Biochemist: The target is a DUF5133 domain-containing protein from Streptomycetaceae.

Target sequence: MLIAHPDVLRELVDRYTTLQARAGSGEPGPELRRRLEDTAYTLCVSTGTRTVDRALAEARRRLASAPGPAGPAVPDALSGTAAAAG

Starting minibinder: DLSPKEEKEAFEILKRILNAKSVEEVAKIFNSLSPEEQLQVLYVFNMGLLTGELKKYVKTEQARKNRWKLFELLLDKFGGEGIQSYWKKMANQ

Structure prediction before any mutation:
């Protein structure tokens, strides 16, 4: 159930936000850019949206209507649900 | 549901797409597929994402661009709701 879990969406939004803050306003290095791209891709697939901005808006909209997470749903290690986010 | 042979064939098409030399080639390959082959590619694309199997085919910059292009083509063909609910519909048919 890749796409429907609010816990997965919350982790992806948090991860993307953290990575983007590390990048700041400048050009990220190759590794950070790769992680941003992988997380953005997973967000887009998970929300069925064309761009990461739309994916974030949709994810945040769904999370505003859902209960908060009680525990870890997506470990940062290889879990399969956010594998592209690396 | 796809037979094991159909899954293997569809996954070979997916690998060919991810290995393309340009996003224009991705579009040419995808658009050359029959509607049934396009549905099969969607199925194995979703399964590869779910299982993490796609990760090993998107290690280069070009392959990551190809992944985005393929997603764009699938989204254009099947829509956002189609992408998210497609595999549920296939399982229930």
């Amino acid at each position: 159930m890749l796409i429907a879990h609010p816990d997965v969406l919350r982790e992806l939004v948090d991860r993307y936000t953290t990575l983007q803050a590390r990048a700041g306003s400048g050009e990220p290095g190759p590794e950070l850019r790769r992680r941003l791209e992988d997380t953005a891709y997973t967000l887009c697939v998970s929300t069925g949206t064309r761009t990461v901005d739309r994916a974030l808006a949709e994810a945040r909209r769904r999370l505003a209507s859902a209960p908060g997470p009680a525990g870890p749903a997506v470990p940062d290690a290889l879990s399969g649900t956010a594998a592209a986010a690396g | 549901d796809l037979s094991p042979k159909e899954e293997k064939e569809a996954f070979e098409i997916l690998k060919r797409i991810l290995n393309a030399k340009s996003v224009e080639e991705v579009a040419k390959i995808f658009n050359s597929l029959s509607p049934e082959e396009q549905l099969q590619v969607l199925y194995v694309f979703n399964m590869g994402l779910l299982t993490g199997e796609l990760k090993k085919y998107v290690k280069t910059e070009q392959a990551r661009k190809n992944r985005w292009k393929l997603f764009e083509l699938l989204l254009d063909k099947f829509g956002g709701e189609g992408i998210q609910s497609y595999w549920k519909k296939m399982a229930n048919q």

Structural biologist: The structures and the effects on binding are all computed, and none has been tested experimentally.

Biochemist: Does G80E hurt the binder's predicted binding?

Structural biologist: No, it is predicted to help greatly. Gly80, in binder helix 6, only grazes target Gly48. Glutamate rests against the target's Gly48 and Thr49, hydrogen-bonds to its Arg50 backbone and forms a salt bridge with its Arg54. An acidic side chain seems well suited to this positively charged neighbourhood, though the binder also shifts position. This mutant becomes the best design so far.

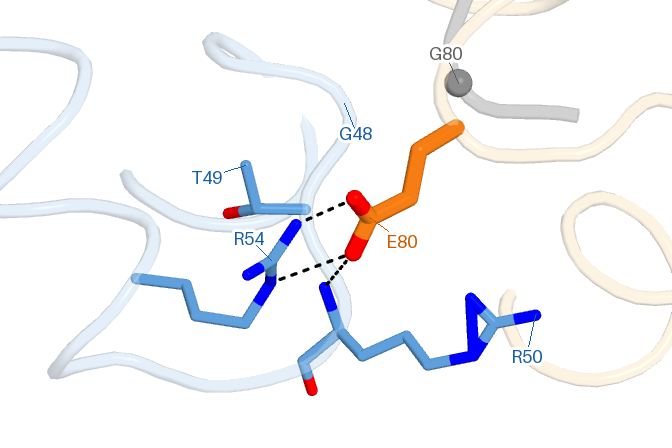
G80E beside target Gly48, Thr49, Arg50 and Arg54, with the old side chain gray, the new one orange and target residues blue. Only one of the repeated predictions is pictured each time, with dashes for its possible hydrogen bonds; the text goes by what most predictions agree on, which may be fewer bonds.

Biochemist: With that in place, does D1E cost us anything in binding?

Structural biologist: No cost; predicted binding holds. Asp1, at the binder's N-terminus, just brushes target Met1, and glutamate keeps the charge without finding a steady partner. The substitution is not kept.

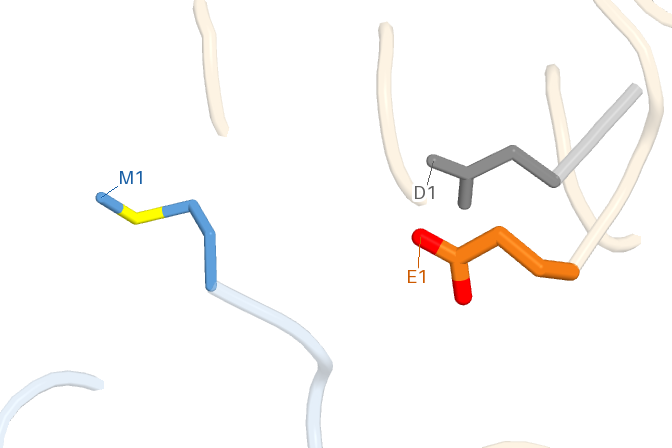
D1E with target Met1.

Biochemist: Could you estimate whether D1S strengthens, weakens or preserves binding?

Structural biologist: Strengthens, by this estimate. Serine gives up the faint touch on target Met1 and makes no lasting contact, while binder Trp68 loses its packing on target Tyr41, so the contacts don't explain the gain. Removing the negative charge, which glutamate retains, might matter. D1S joins G80E in the best design so far.

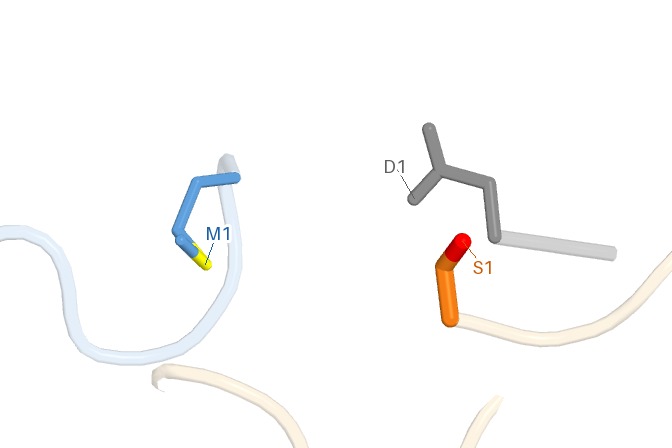
D1S with target Met1.

Biochemist: Is the Q84G mutant a weaker or stronger partner for the target?

Structural biologist: Weaker, the prediction suggests. Gln84, in binder helix 6, hydrogen-bonds to the backbone of target Thr47 and Gly48 and lies against that Gly48. Glycine keeps none of this, which probably accounts for the drop, and its flexibility may also loosen the helix.

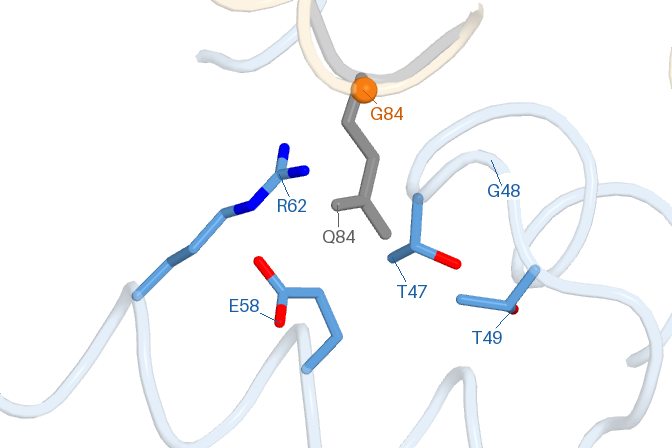
Q84G with target Thr47, Gly48, Thr49, Glu58 and Arg62.

Biochemist: Does Q84F, at the same position, hurt binding?

Structural biologist: Yes, it is predicted to hurt badly. The ring cannot reproduce glutamine's hydrogen bonds and finds no stable contact. The binder shifts, and its Tyr43 and Met47 come away from target Ile3. Bulk is apparently no replacement for the polar amide, so Gln84 stays.

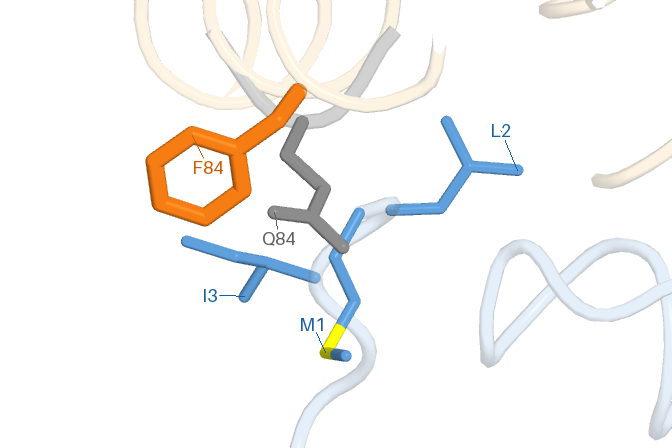
Q84F with target Met1, Leu2 and Ile3, the old binder overlaid on the new pose.

Biochemist: Does F71N cost us anything in binding to the target?

Structural biologist: Yes, much of the predicted binding is lost. Phe71, in binder helix 5, covers target Tyr41, Cys44 and Val45. Asparagine keeps only Tyr41 of these and adds a hydrogen bond to the target's Thr49 backbone, while binder Glu80 loses its bond to the target's Arg50 backbone. A small polar group seems a poor exchange for a ring on this hydrophobic patch, and Phe71 is retained.

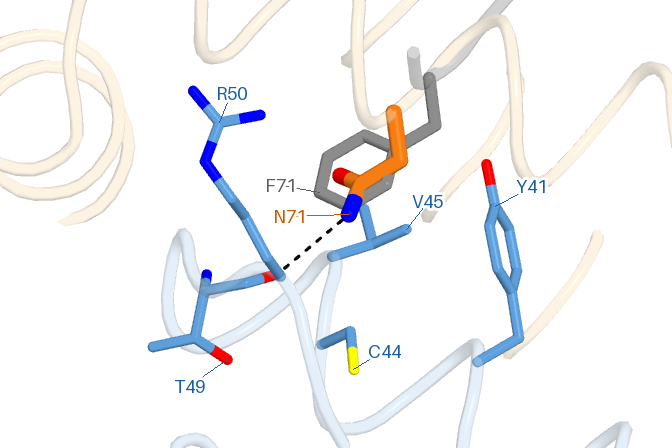
F71N with target Tyr41, Cys44, Val45, Thr49 and Arg50.

Biochemist: What is your best estimate for L49V: does it strengthen, weaken or preserve binding?

Structural biologist: Weakens it sharply, by this estimate. Leu49, in binder helix 3, sits against target Tyr41, Thr42 and Val45, and so does valine. The losses lie nearby: binder Tyr43 and Met47 leave target Ile3, and binder Asn46 loses its hydrogen bond to target Ser46. Valine is shorter and branches close to the backbone, so it may change how the helix seats. Leucine stays.

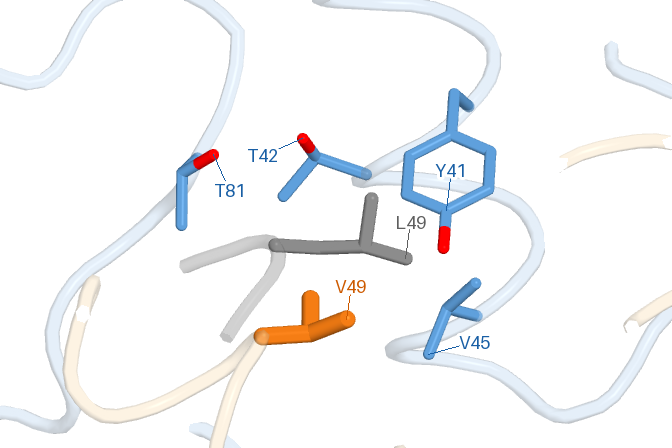
L49V with target Tyr41, Thr42, Val45 and Thr81.

Biochemist: Is the I83R mutant a weaker or stronger partner?

Structural biologist: Far weaker, as modelled. Ile83, in binder helix 6, rests on target Gly48, whereas arginine only skims target Met1. The binder moves, and its Asn46 parts from target Val45 and Ser46. A long, charged side chain probably fits poorly where a compact hydrophobic one meets the target's loop, so the substitution is set aside.

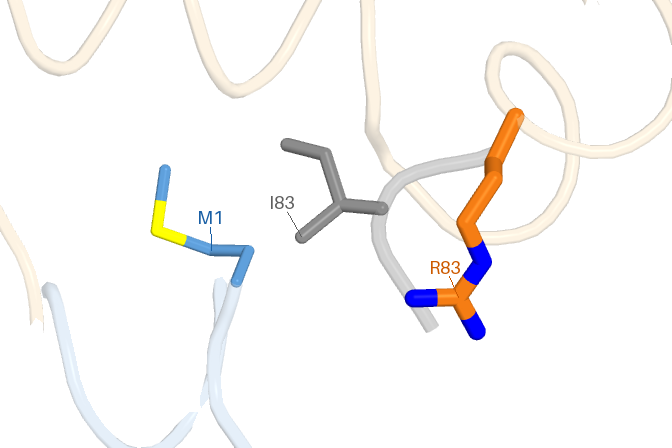
I83R with target Met1, the old binder overlaid on the new pose.

Biochemist: Does L42V hurt binding?

Structural biologist: No, predicted binding is essentially unchanged. At this position in binder helix 3, either side chain hardly reaches target Val45. Other contacts rearrange: binder Leu49 comes off that valine, for instance, while binder Trp68 gains target Tyr41 and Cys44. These changes may offset each other. Leu42 remains.

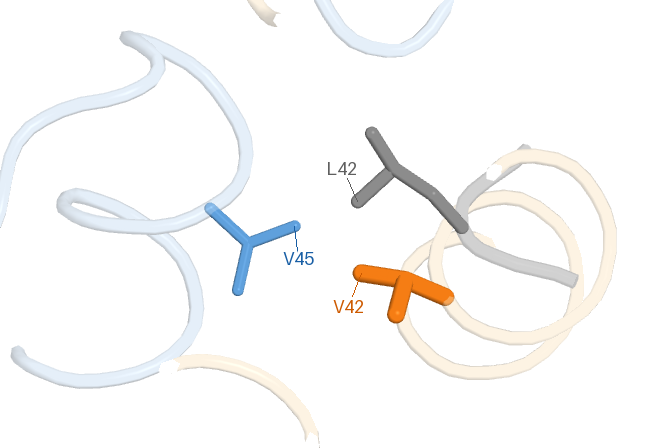
L42V with target Val45.

Biochemist: Does T60S cost us anything?

Structural biologist: No, binding is expected to hold. Thr60 lies in a binder loop, and neither it nor serine steadily engages the target, so losing a methyl group presumably matters little. The best design so far is unchanged.

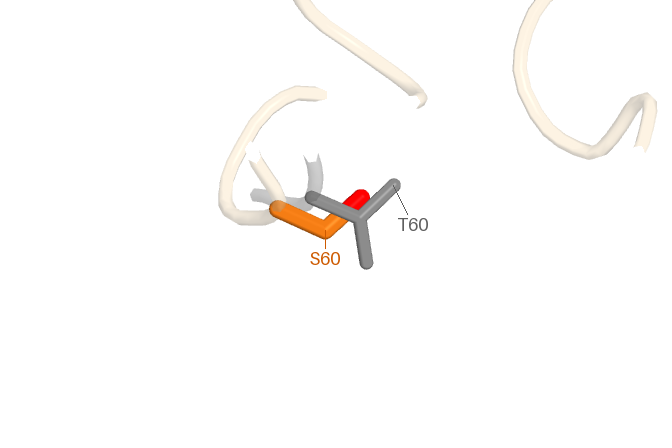
T60S, with no target residue near enough to be drawn.

Biochemist: Would you estimate that E80R strengthens, weakens or preserves binding?

Structural biologist: Weakens it greatly, by this estimate. Reversing the charge removes the salt bridge to target Arg54 and the hydrogen bond to the target's Arg50 backbone. In a shifted pose, arginine still meets target Gly48, bonds to the target's Thr47 backbone and pairs with its Glu58, but also approaches its positively charged Arg62. Since glutamate far outdoes both glycine and arginine, the site seems to call for negative charge as well as reach. Glu80 stays.

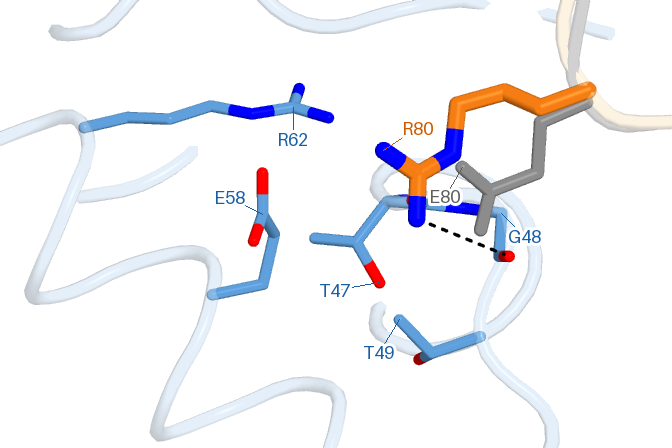
E80R with target Thr47, Gly48, Thr49, Glu58 and Arg62, the old binder overlaid on the new pose.

Biochemist: Is the M90G mutant a weaker or stronger partner?

Structural biologist: Much weaker, according to the prediction. Met90, in binder helix 6, has only a glancing contact with target Met1, and losing that hardly explains the result. Binder Tyr43 and Met47 also leave target Ile3, and binder Phe45 leaves target Val45. Glycine may destabilize the helix or remove support within the binder, so methionine is kept.

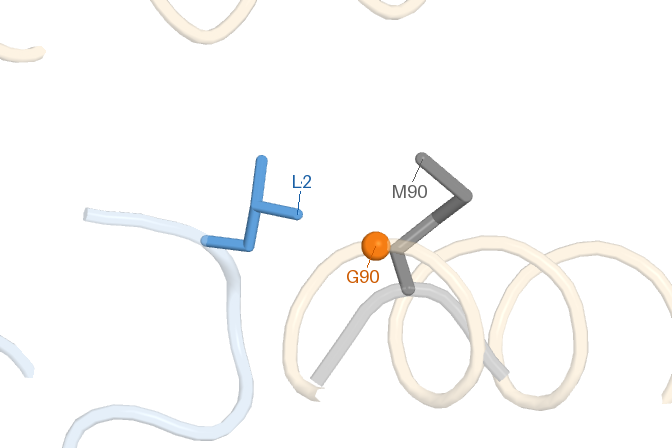
M90G with target Leu2.

Biochemist: Does F45L hurt binding?

Structural biologist: No, it is predicted to help. Phe45, in binder helix 3, lies against target Tyr41 and Val45, and leucine keeps both partners, so the contacts alone give no reason. Perhaps the smaller hydrophobic side chain fits more comfortably. F45L is carried forward with G80E and D1S in the best design so far.

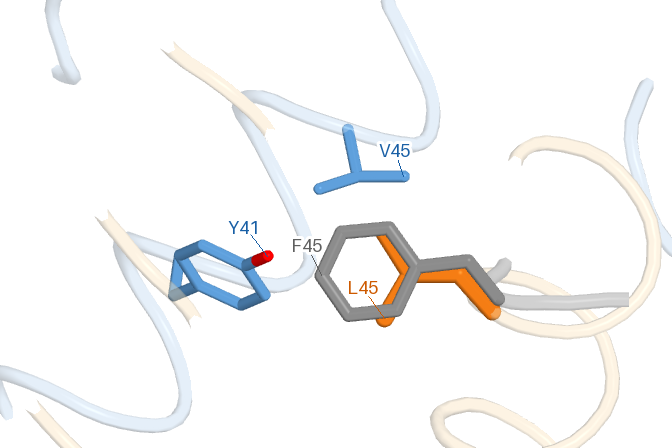
F45L with target Tyr41 and Val45.

Biochemist: Does W68Y cost us any binding?

Structural biologist: No cost is predicted. Trp68, in binder helix 5, leans on target Tyr41 in this design, and tyrosine does likewise. Either aromatic side chain seems sufficient, and tryptophan stays.

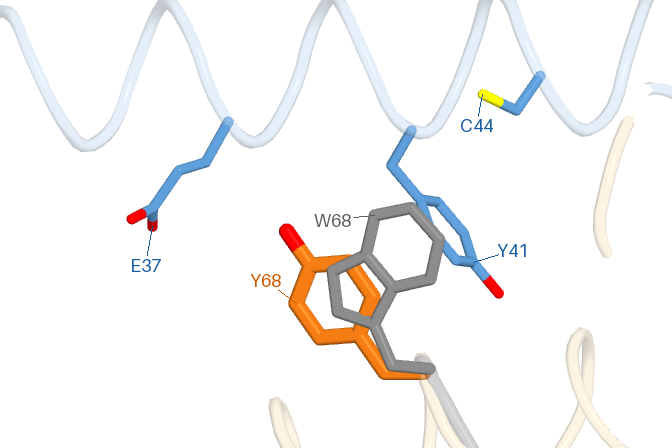
W68Y with target Glu37, Tyr41 and Cys44.

Biochemist: Could you estimate whether Q84P strengthens, weakens or preserves binding?

Structural biologist: Weakens, by this estimate. Proline still touches target Gly48 but lacks glutamine's hydrogen bonds to the target backbone, and it may distort the helix. Binder Glu80 gains a salt bridge to target Arg50, yet loses its bond to that residue's backbone and its packing on target Gly48 and Thr49. Glycine, phenylalanine and proline all fall short here, which points to the value of the amide. Gln84 is kept.

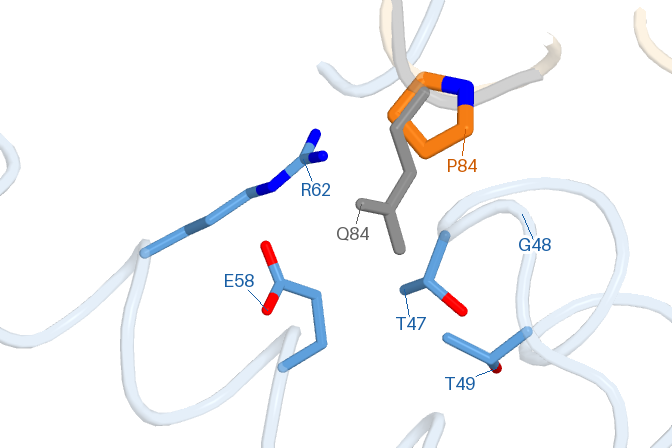
Q84P with target Thr47, Gly48, Thr49, Glu58 and Arg62.

Biochemist: Is the I83K mutant a weaker or stronger partner?

Structural biologist: Far weaker, it appears from the model. Lysine loses isoleucine's contact with target Gly48 and settles on nothing else, while binder Glu80 lifts off target Gly48 and Thr49. As with arginine, a flexible, positive side chain seems unable to hold this part of the interface together. Ile83 remains.

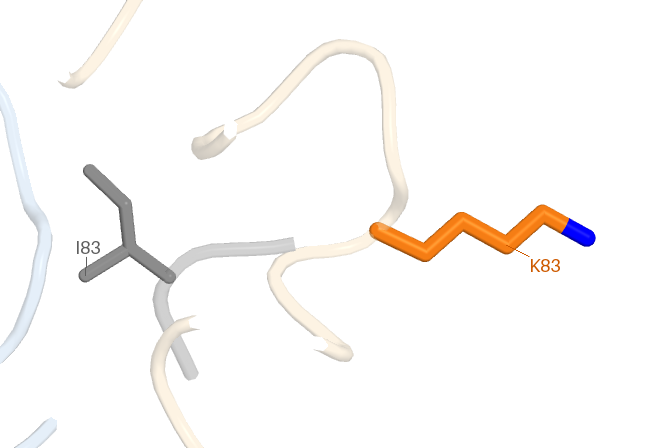
I83K, the old binder overlaid on the new pose, with no target residue near enough to be drawn.

Biochemist: Does R64Y hurt binding?

Structural biologist: No, computed binding is about the same. Arg64, in binder helix 5, forms salt bridges with target Glu37 and Asp38 but lies against the like-charged target Arg34. Tyrosine gives up the bridges, keeps the packing on Arg34 and hydrogen-bonds to it. Relief from repulsion may balance the lost attraction. The substitution is not adopted.

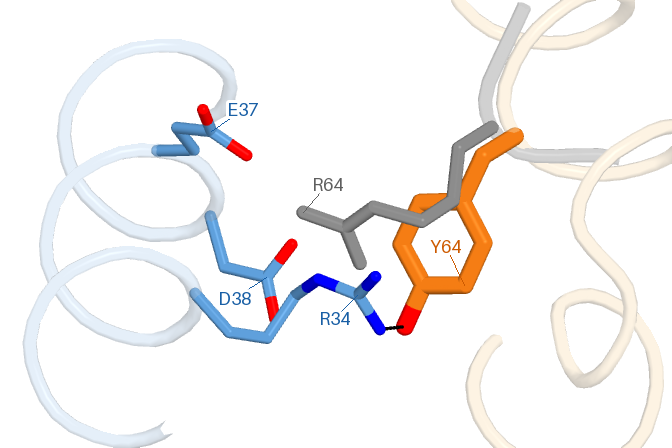
R64Y with target Arg34, Glu37 and Asp38.

Biochemist: Which design comes out best overall?

Structural biologist: The one carrying D1S+F45L+G80E. It is predicted to bind far better than the start, and its interface is modelled with confidence.

Its sequence: SLSPKEEKEAFEILKRILNAKSVEEVAKIFNSLSPEEQLQVLYVLNMGLLTGELKKYVKTEQARKNRWKLFELLLDKFGEEGIQSYWKKMANQ

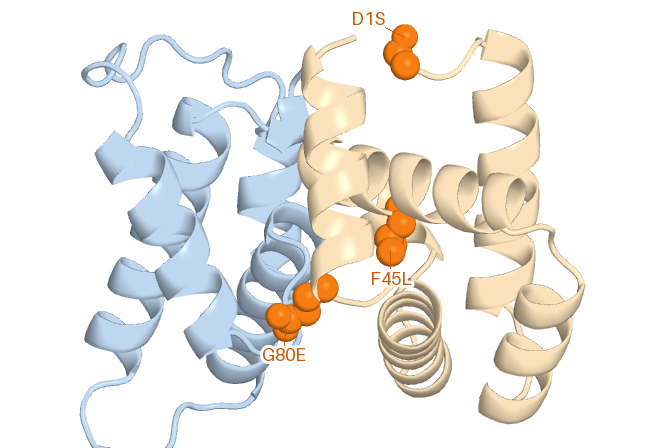
The whole final complex, with the target pale blue, the binder pale orange and the side chains that differ from the start as orange spheres.

Biochemist: So what does this target want from a binder?

Structural biologist: The predictions favor hydrophobic cover over target Tyr41 and Val45, supplied by binder Leu45, Leu49 and Phe71. Shape seems to count, since leucine beats phenylalanine at 45 and valine at 49. Along the target's stretch from Thr47 to Arg54, they favor acidic Glu80, hydrogen-bonding Gln84 and hydrophobic Ile83 on the binder. They also favor keeping binder Met90, though it scarcely meets the target.

The substitutions to avoid, by these estimates, are positive charges at binder positions 80 and 83, glycine at 80, 84 or 90, phenylalanine or proline at 84, valine at 49 and asparagine at 71. Many of the poorest mutants also pull binder Tyr43 or Met47 off target Ile3, so that contact looks worth preserving. Serine is favored over an acidic residue at binder position 1, for unclear reasons, while positions 42, 60, 64 and 68 each tolerate the one alternative tried.